Interviewer: The target is a DUF402 domain-containing protein from Deinococcus sp. AJ005: MNTPLIGMLLGQSLTVMDTGYRWISYIPEGTKHALLVMLDTSGSPLQLYVDVGERTGVGEGGLPWIDDLYLDVTANCAVLPDGRWRVMDTEIIDQDELETALLNGKITQAQFDLAWTEARKIDDALQNNHFEPVEIVRQ

The starting design is an 83-residue minibinder: MKRIHFVPGDYPSEFDLEDGESAIYDLSEGLKAKIRALPNSVAITYEFQIGAEIPYDDYPDDDDAEEVYIPFPIPKYLREQLQ

Modelled complex:
């Protein structure tokens, strides 16, 4: 990677990877989500990115995985004076990929409905600052 | 306690981590990972430098992904920039 990586969040461009930036990946076992946090050099959250999946587990070598169901939930944050993060706005993305997967028979209707149910749960939890993985990775 | 087994580049590594313990690992030149054990999983912190070689698998079933490494979580919408 020879140049900064430019992401998109809520219709705005932002640098999400550059020297001294960090990404934190946290995939709790036995859930339906994987959290990725993108941090700048100061440790301020640039983007939260949550994969929606059918299940998570631990693979050979003790490392986690997620069985992805296409939808993702993205968010931006403000950093409060006490150092806590407050989610400001969210967006569910990649609906087109999920719809295409259903039409092409790659997933069932049950999997399609599960993806939406989980995406909406994650979105609601983020909006209410009750998505536990965020506090876990912040600490 | 978690047993982390990782085979980077030329040699294998294993870590036994109690909850809250961490190990730091060089994934490639310019890319470090810190693995922190948690009750339910691990948190993996990747720290970047410009010019870093990013070890990811665009094609999980292709020969291009021959290295054994910690999975790098690249969002789909960003993958073209890393090619």
């Amino acid at each position: 990677m020879n140049t900064p990586l430019i992401g998109m969040l809520l219709g705005q461009s932002l640098t999400v990877m550059d020297t001294g930036y960090r990404w934190i990946s946290y995939i709790p076992e036995g859930t339906k989500h994987a959290l990725l946090v993108m941090l700048d050099t100061s440790g301020s959250p640039l983007q939260l990115y949550v994969d929606v999946g059918e299940r998570t587990g631990v693979g050979e070598g003790g490392l986690p995985w997620i069985d992805d169901l296409y939808l993702d939930v993205t968010a931006n944050c403000a950093v409060l004076p006490d150092g806590r993060w407050r989610v400001m706005d969210t967006e569910i993305i990649d609906q087109d990929e999920l719809e295409t997967a259903l039409l092409n028979g790659k997933i069932t209707q049950a999997q399609f409905d599960l993806a939406w149910t989980e995406a909406r749960k994650i979105d609601d939890a983020l909006q209410n600052n009750h998505f536990e993985p965020v506090e876990i990775v912040r600490q | 306690m978690k047993r982390i087994h990782f085979v980077p580049g030329d040699y294998p590594s294993e870590f036994d981590l109690e909850d809250g313990e961490s190990a730091i690992y060089d994934l490639s030149e310019g890319l470090k990972a810190k693995i922190r054990a948690l009750p339910n999983s691990v948190a993996i912190t990747y720290e970047f430098q410009i010019g870093a070689e990013i070890p990811y698998d665009d094609y999980p079933d292709d020969d291009d992904a021959e290295e054994v490494y910690i999975p790098f979580p690249i969002p789909k919408y960003l993958r073209e920039q890393l090619q």

How does it sit?

Designer: Every structure and binding outcome here is computed, and none is measured. The binder's fourth strand pairs with the target strand around Trp23. A loop carrying binder Phe72 and Pro75 covers that tryptophan, and the following helix lies against target Leu5 through Met8.

Interviewer: What does Q49E+E66D do to the binder?

Designer: Both are loop positions: Gln49 rests on target Thr19, while Glu66 has no lasting contact. The pair is predicted to be neutral. Glu49 only grazes Thr19 and Asp66 stays free, suggesting that neither position contributes much.

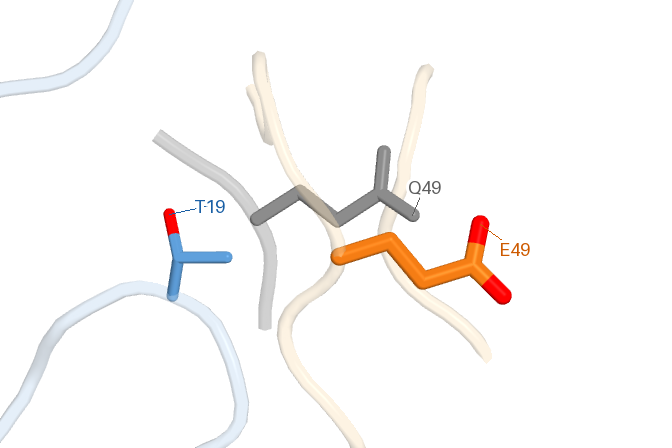
Q49E beside target Thr19, with the old side chain gray, the new one orange and the target blue. These views use one predicted model apiece and draw its polar contacts as dashes; the description keeps to bonds found in a majority of the models.

Interviewer: And F72D?

Designer: Binder Phe72 lies against target Met17 and Trp23. The replacement is predicted to impair binding. Aspartate holds neither contact, probably because a small, charged group suits this nonpolar patch poorly.

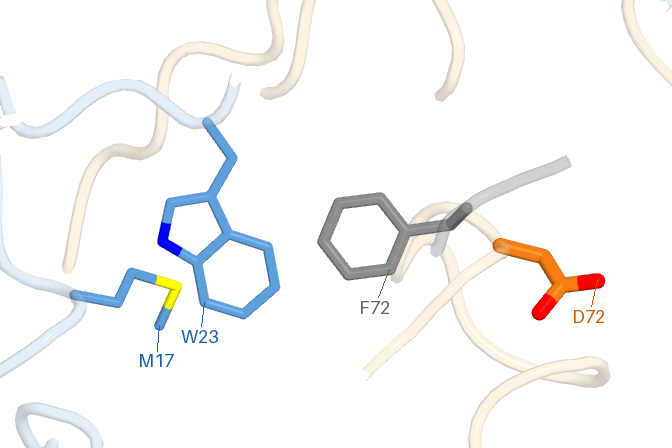
F72D with target Met17 and Trp23.

Interviewer: What about V42A+L82Q?

Designer: Val42, in the binder's fourth strand, touches target Pro64; Leu82, in its helix, touches target Met1 and Leu5. Predicted binding is about unchanged. Ala42 loses Pro64, while Gln82 keeps Leu5 and hydrogen-bonds to the target's Ile6 backbone. The pose shifts, perhaps balancing losses with gains.

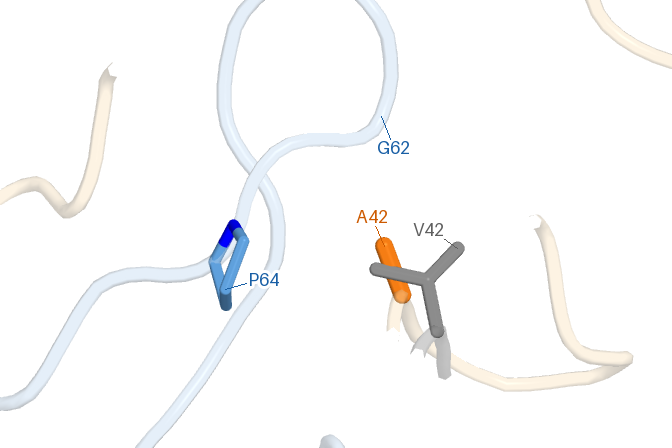
V42A with target Gly62 and Pro64.

Interviewer: And V42A+P75L?

Designer: Binder Val42 again starts on target Pro64, and Pro75 nestles among target Trp23, Leu36, Met38 and Tyr49. This design underperforms the start in silico. The binder repositions, and Leu75 makes no stable contact. Leaving that cluster is the likelier cause, since V42A also appears in a neutral pair, though neither replacement is isolated.

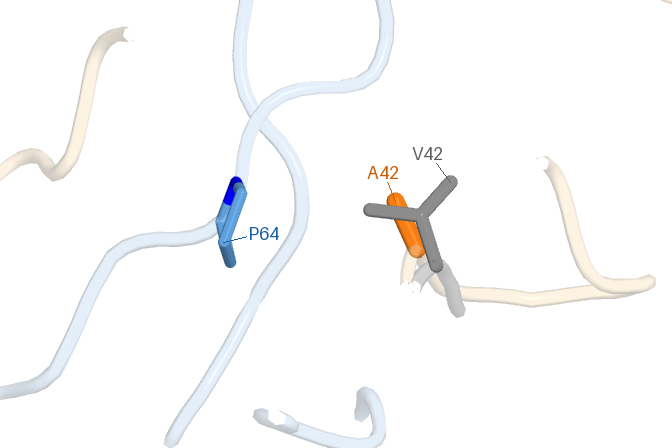
V42A beside target Pro64.

Interviewer: How does S41P fare?

Designer: Ser41, in the binder's fourth strand, touches target Tyr26 and hydrogen-bonds to the Ile27 backbone. The design performs much like the start in silico. Proline loses that bond and only brushes Tyr26, but a shifted pose brings binder Met1 onto target Glu54, Asp67 and Leu69, possibly compensating.

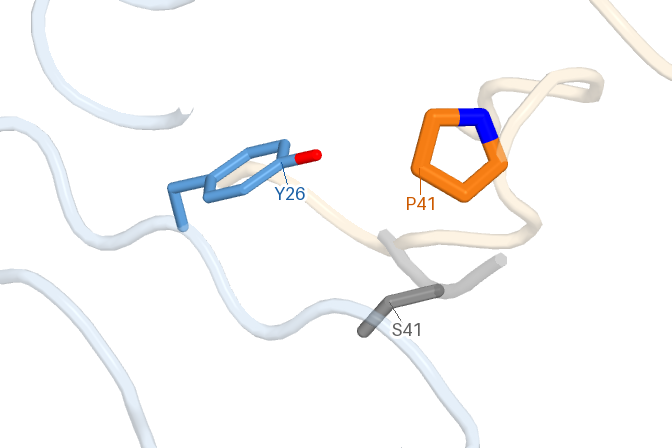
S41P near target Tyr26, with the old binder laid onto the new pose.

Interviewer: What about N40D+Q81R?

Designer: Binder loop residue Asn40 shares a backbone hydrogen bond with target Glu29; helix residue Gln81 touches target Leu5 and Ile6. The predicted effect is neutral. Asp40 loses its bond, while Arg81 preserves glutamine's hydrogen bond to the Ile6 backbone. New polar contacts from binder Lys76 and Tyr77 may offset the losses.

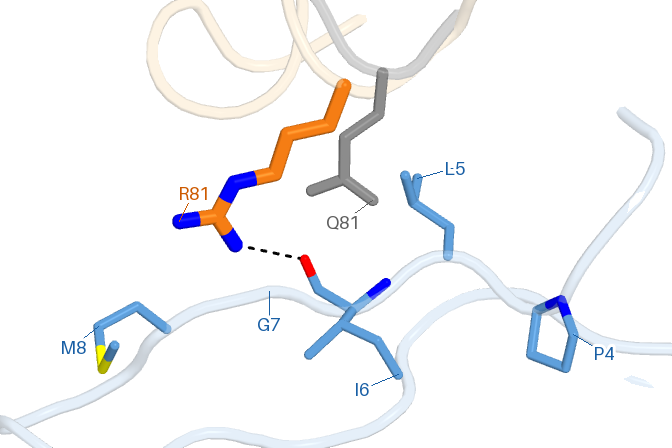
Q81R alongside target Pro4 through Met8.

Interviewer: And H5Y+I50E?

Designer: His5, in the binder's first strand, pairs with the backbone of target Gly61. Ile50, in a loop, touches target Asn2, Thr3, Pro4, Asp18 and Thr19. This design is predicted to bind better than the start, and both replacements carry forward. Tyr5 meets target Trp65, while Glu50 merely skims Thr19. Binder Met1 also reaches target Glu54, Asp67 and Leu69, but it does so in unimproved designs too. The aromatic pairing may help, although the replacements' effects cannot be separated.

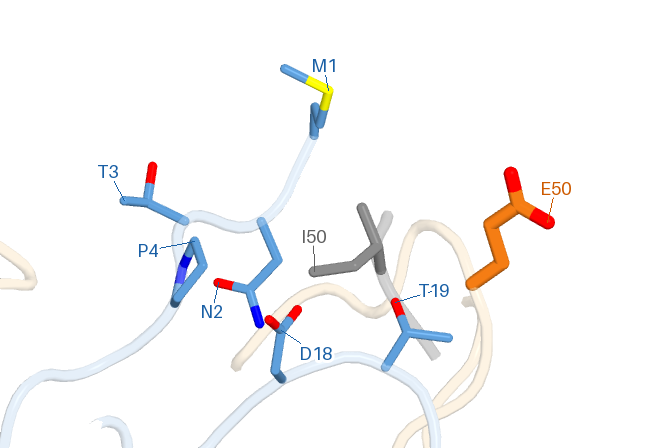
I50E with target Met1 through Pro4, Asp18 and Thr19.

Interviewer: From there, what does P75F do?

Designer: Binder Pro75 still sits among target Trp23, Leu36, Met38 and Tyr49. The design is predicted to bind far more weakly than the best design so far. Like leucine, phenylalanine finds no lasting contact. The site probably needs proline's compact shape or its constraint on the loop.

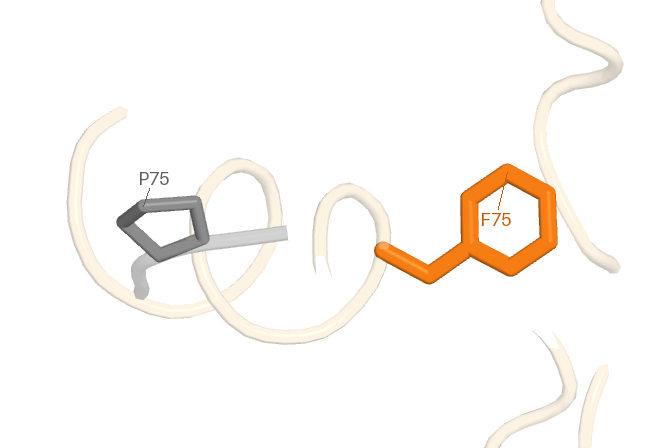
P75F with the old binder laid onto the new pose and no target residue close enough to draw.

Interviewer: How about A52V+Y77I?

Designer: Binder loop residue Ala52 hydrogen-bonds to target Asn2. Helix residue Tyr77 touches target Gly7, Met8, Tyr49 and Ile93, and hydrogen-bonds to Gln47 and the Met8 backbone. The pair is predicted to be neutral. Ile77 retains only Tyr49, while Val52 keeps a bond to Asn2 and adds target Thr3, perhaps compensating.

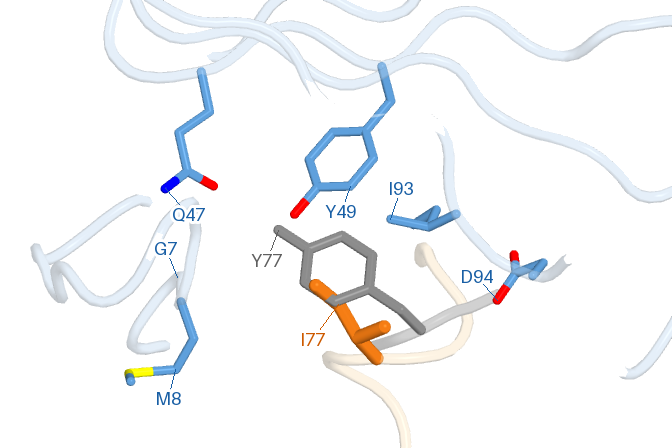
Y77I with target Gly7, Met8, Gln47, Tyr49, Ile93 and Asp94.

Interviewer: And L38I+E47L?

Designer: Leu38, in the binder's third strand, contacts target Tyr26; Glu47, in its fourth, leans on target Arg22. Predicted binding stays about level. Both contacts survive, suggesting that touching Arg22 needs no negative charge.

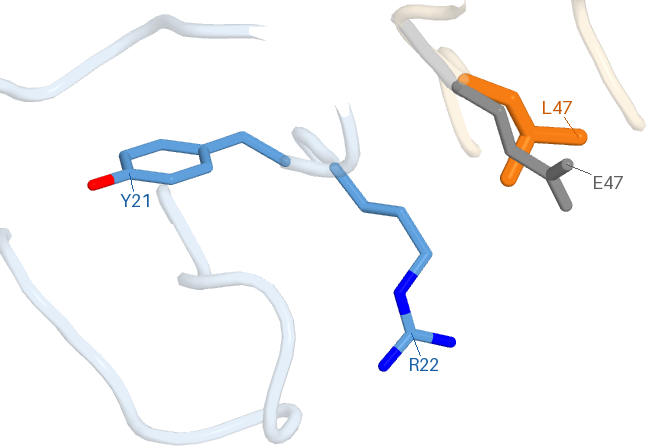
E47L beside target Tyr21 and Arg22.

Interviewer: What happens with F48L+I74W?

Designer: Binder strand residue Phe48 contacts target Met17 and Tyr21 through Trp23; loop residue Ile74 also touches Trp23. In silico, this roughly matches the best design so far. Leu48 keeps the backbone bonds to target Gly20 and Tyr21 and touches Thr3, Met17 and Asp18, while Trp74 reaches target Met1 and Leu5. Preserved strand pairing may allow this rearrangement.

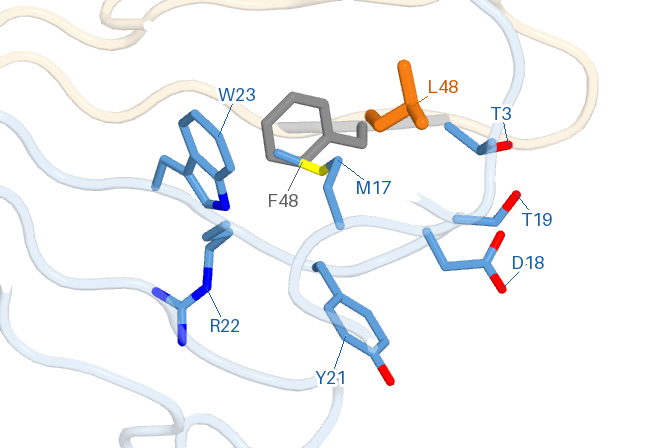
F48L among target residues including Met17, Tyr21 and Trp23.

Interviewer: And I44T?

Designer: Ile44, in the binder's fourth strand, pairs with the backbone of target Ser25. The replacement is predicted to be strongly deleterious. Thr44 keeps that bond, so its own contacts do not explain the drop. Binder Arg3 and Thr45 lose packing against target Asp67 and Ile24, respectively; a polar side chain may unsettle the binder's fold.

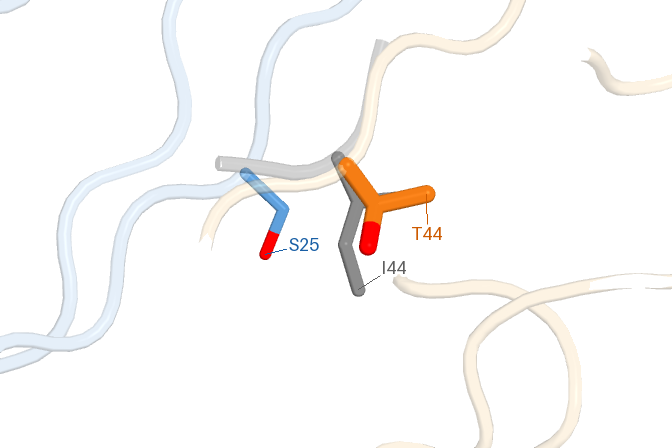
I44T beside target Ser25.

Interviewer: What about Q81K?

Designer: Binder Gln81 touches target Leu5 and Ile6 and hydrogen-bonds to the latter's backbone. Modelled binding hardly changes. Lysine keeps Leu5 and the bond. As with arginine, a long hydrogen-bond donor seems sufficient.

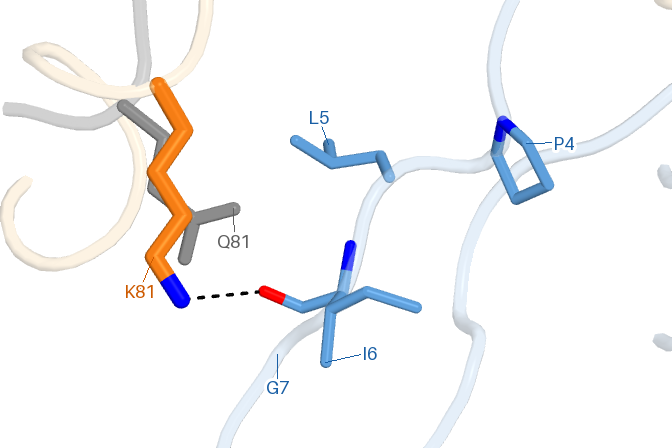
Q81K alongside target Pro4 through Gly7.

Interviewer: How does I4V+F72H fare?

Designer: Ile4, in the binder's first strand, pairs with target Ile66 and touches Asp68; binder Phe72 rests on target Trp23. The design is predicted to bind worse. Val4 keeps the pairing but loses Asp68, and His72 makes no stable contact. The more polar histidine echoes F72D, though either replacement could contribute.

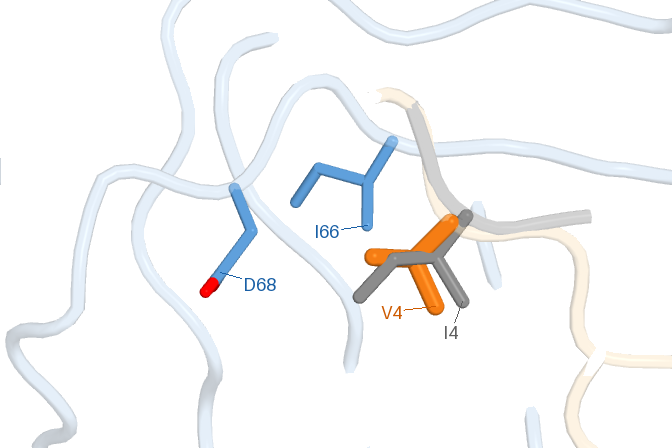
I4V with target Ile66 and Asp68.

Interviewer: And I54P?

Designer: Binder loop residue Ile54 touches target Met17. The replacement is predicted to be neutral. Proline maintains the contact, apparently offering enough nonpolar surface.

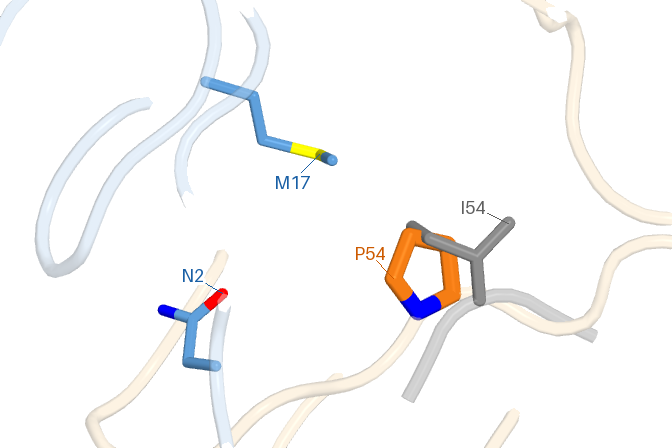
I54P with target Asn2 and Met17.

Interviewer: What does F72L do?

Designer: Binder Phe72 lies against target Trp23. This design outperforms the best design so far in silico, and F72L carries forward. Leucine keeps Trp23, and binder Ser41 gains a hydrogen bond to target Tyr26. Unlike aspartate or histidine, leucine is fully nonpolar, and it may fit more easily than phenylalanine.

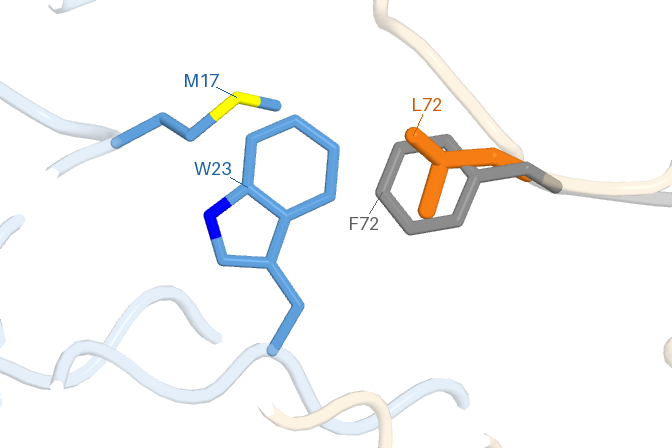
F72L with target Met17 and Trp23.

Interviewer: And A43V+Q49E?

Designer: Binder strand residue Ala43 grazes target Ser25 and Tyr26, while loop residue Gln49 brushes target Thr19. Predicted binding is about the same, so neither replacement is kept. Glu49 remains peripheral, and Val43 settles against Tyr26, but binder Ser41 loses its bond there, possibly an even trade.

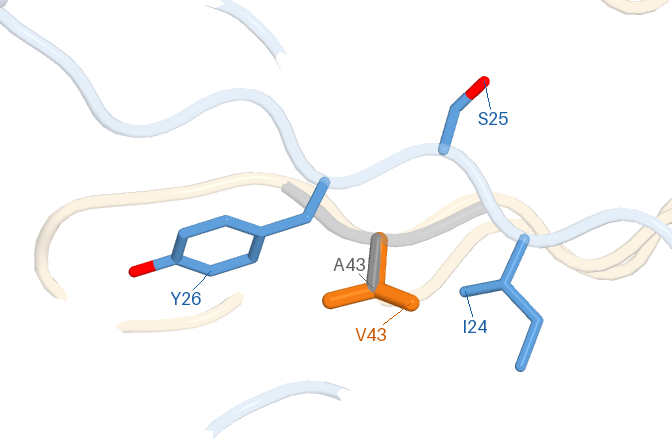
A43V beside target Ile24, Ser25 and Tyr26.

Interviewer: Which design is best overall?

Designer: H5Y+I50E+F72L, predicted to bind far better than the start: MKRIYFVPGDYPSEFDLEDGESAIYDLSEGLKAKIRALPNSVAITYEFQEGAEIPYDDYPDDDDAEEVYIPLPIPKYLREQLQ

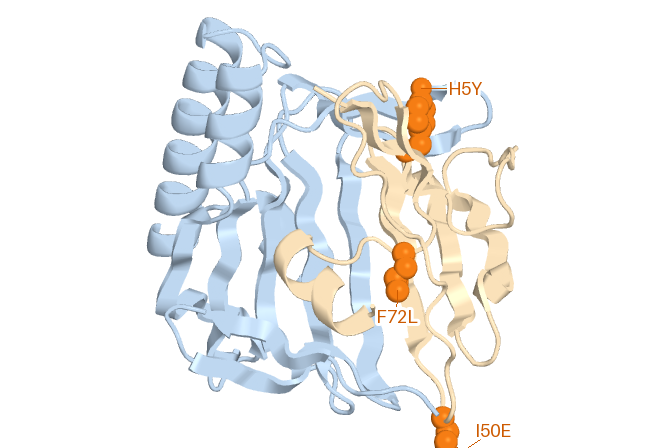
The final complex, with the target pale blue, the binder pale orange and the side chains from H5Y+I50E+F72L as orange spheres.

Interviewer: What does this target want from a binder?

Designer: The predictions favor backbone pairing of the binder's fourth strand with target Gly20 through Ile27, and its first with target Pro64 through Asp68. They favor binder Tyr5 beside target Trp65, at least together with Glu50. Around target Trp23, they favor a nonpolar side chain at binder position 72, preferably leucine, and proline at 75. In the helix, binder Lys76 meets target Asp68, Asp72 and Glu97, suggesting a place for positive charge, though it is never varied, and position 81 accepts long hydrogen-bond donors. The predictions argue against polar residues at binder position 72, bulky ones at 75, and threonine in place of Ile44.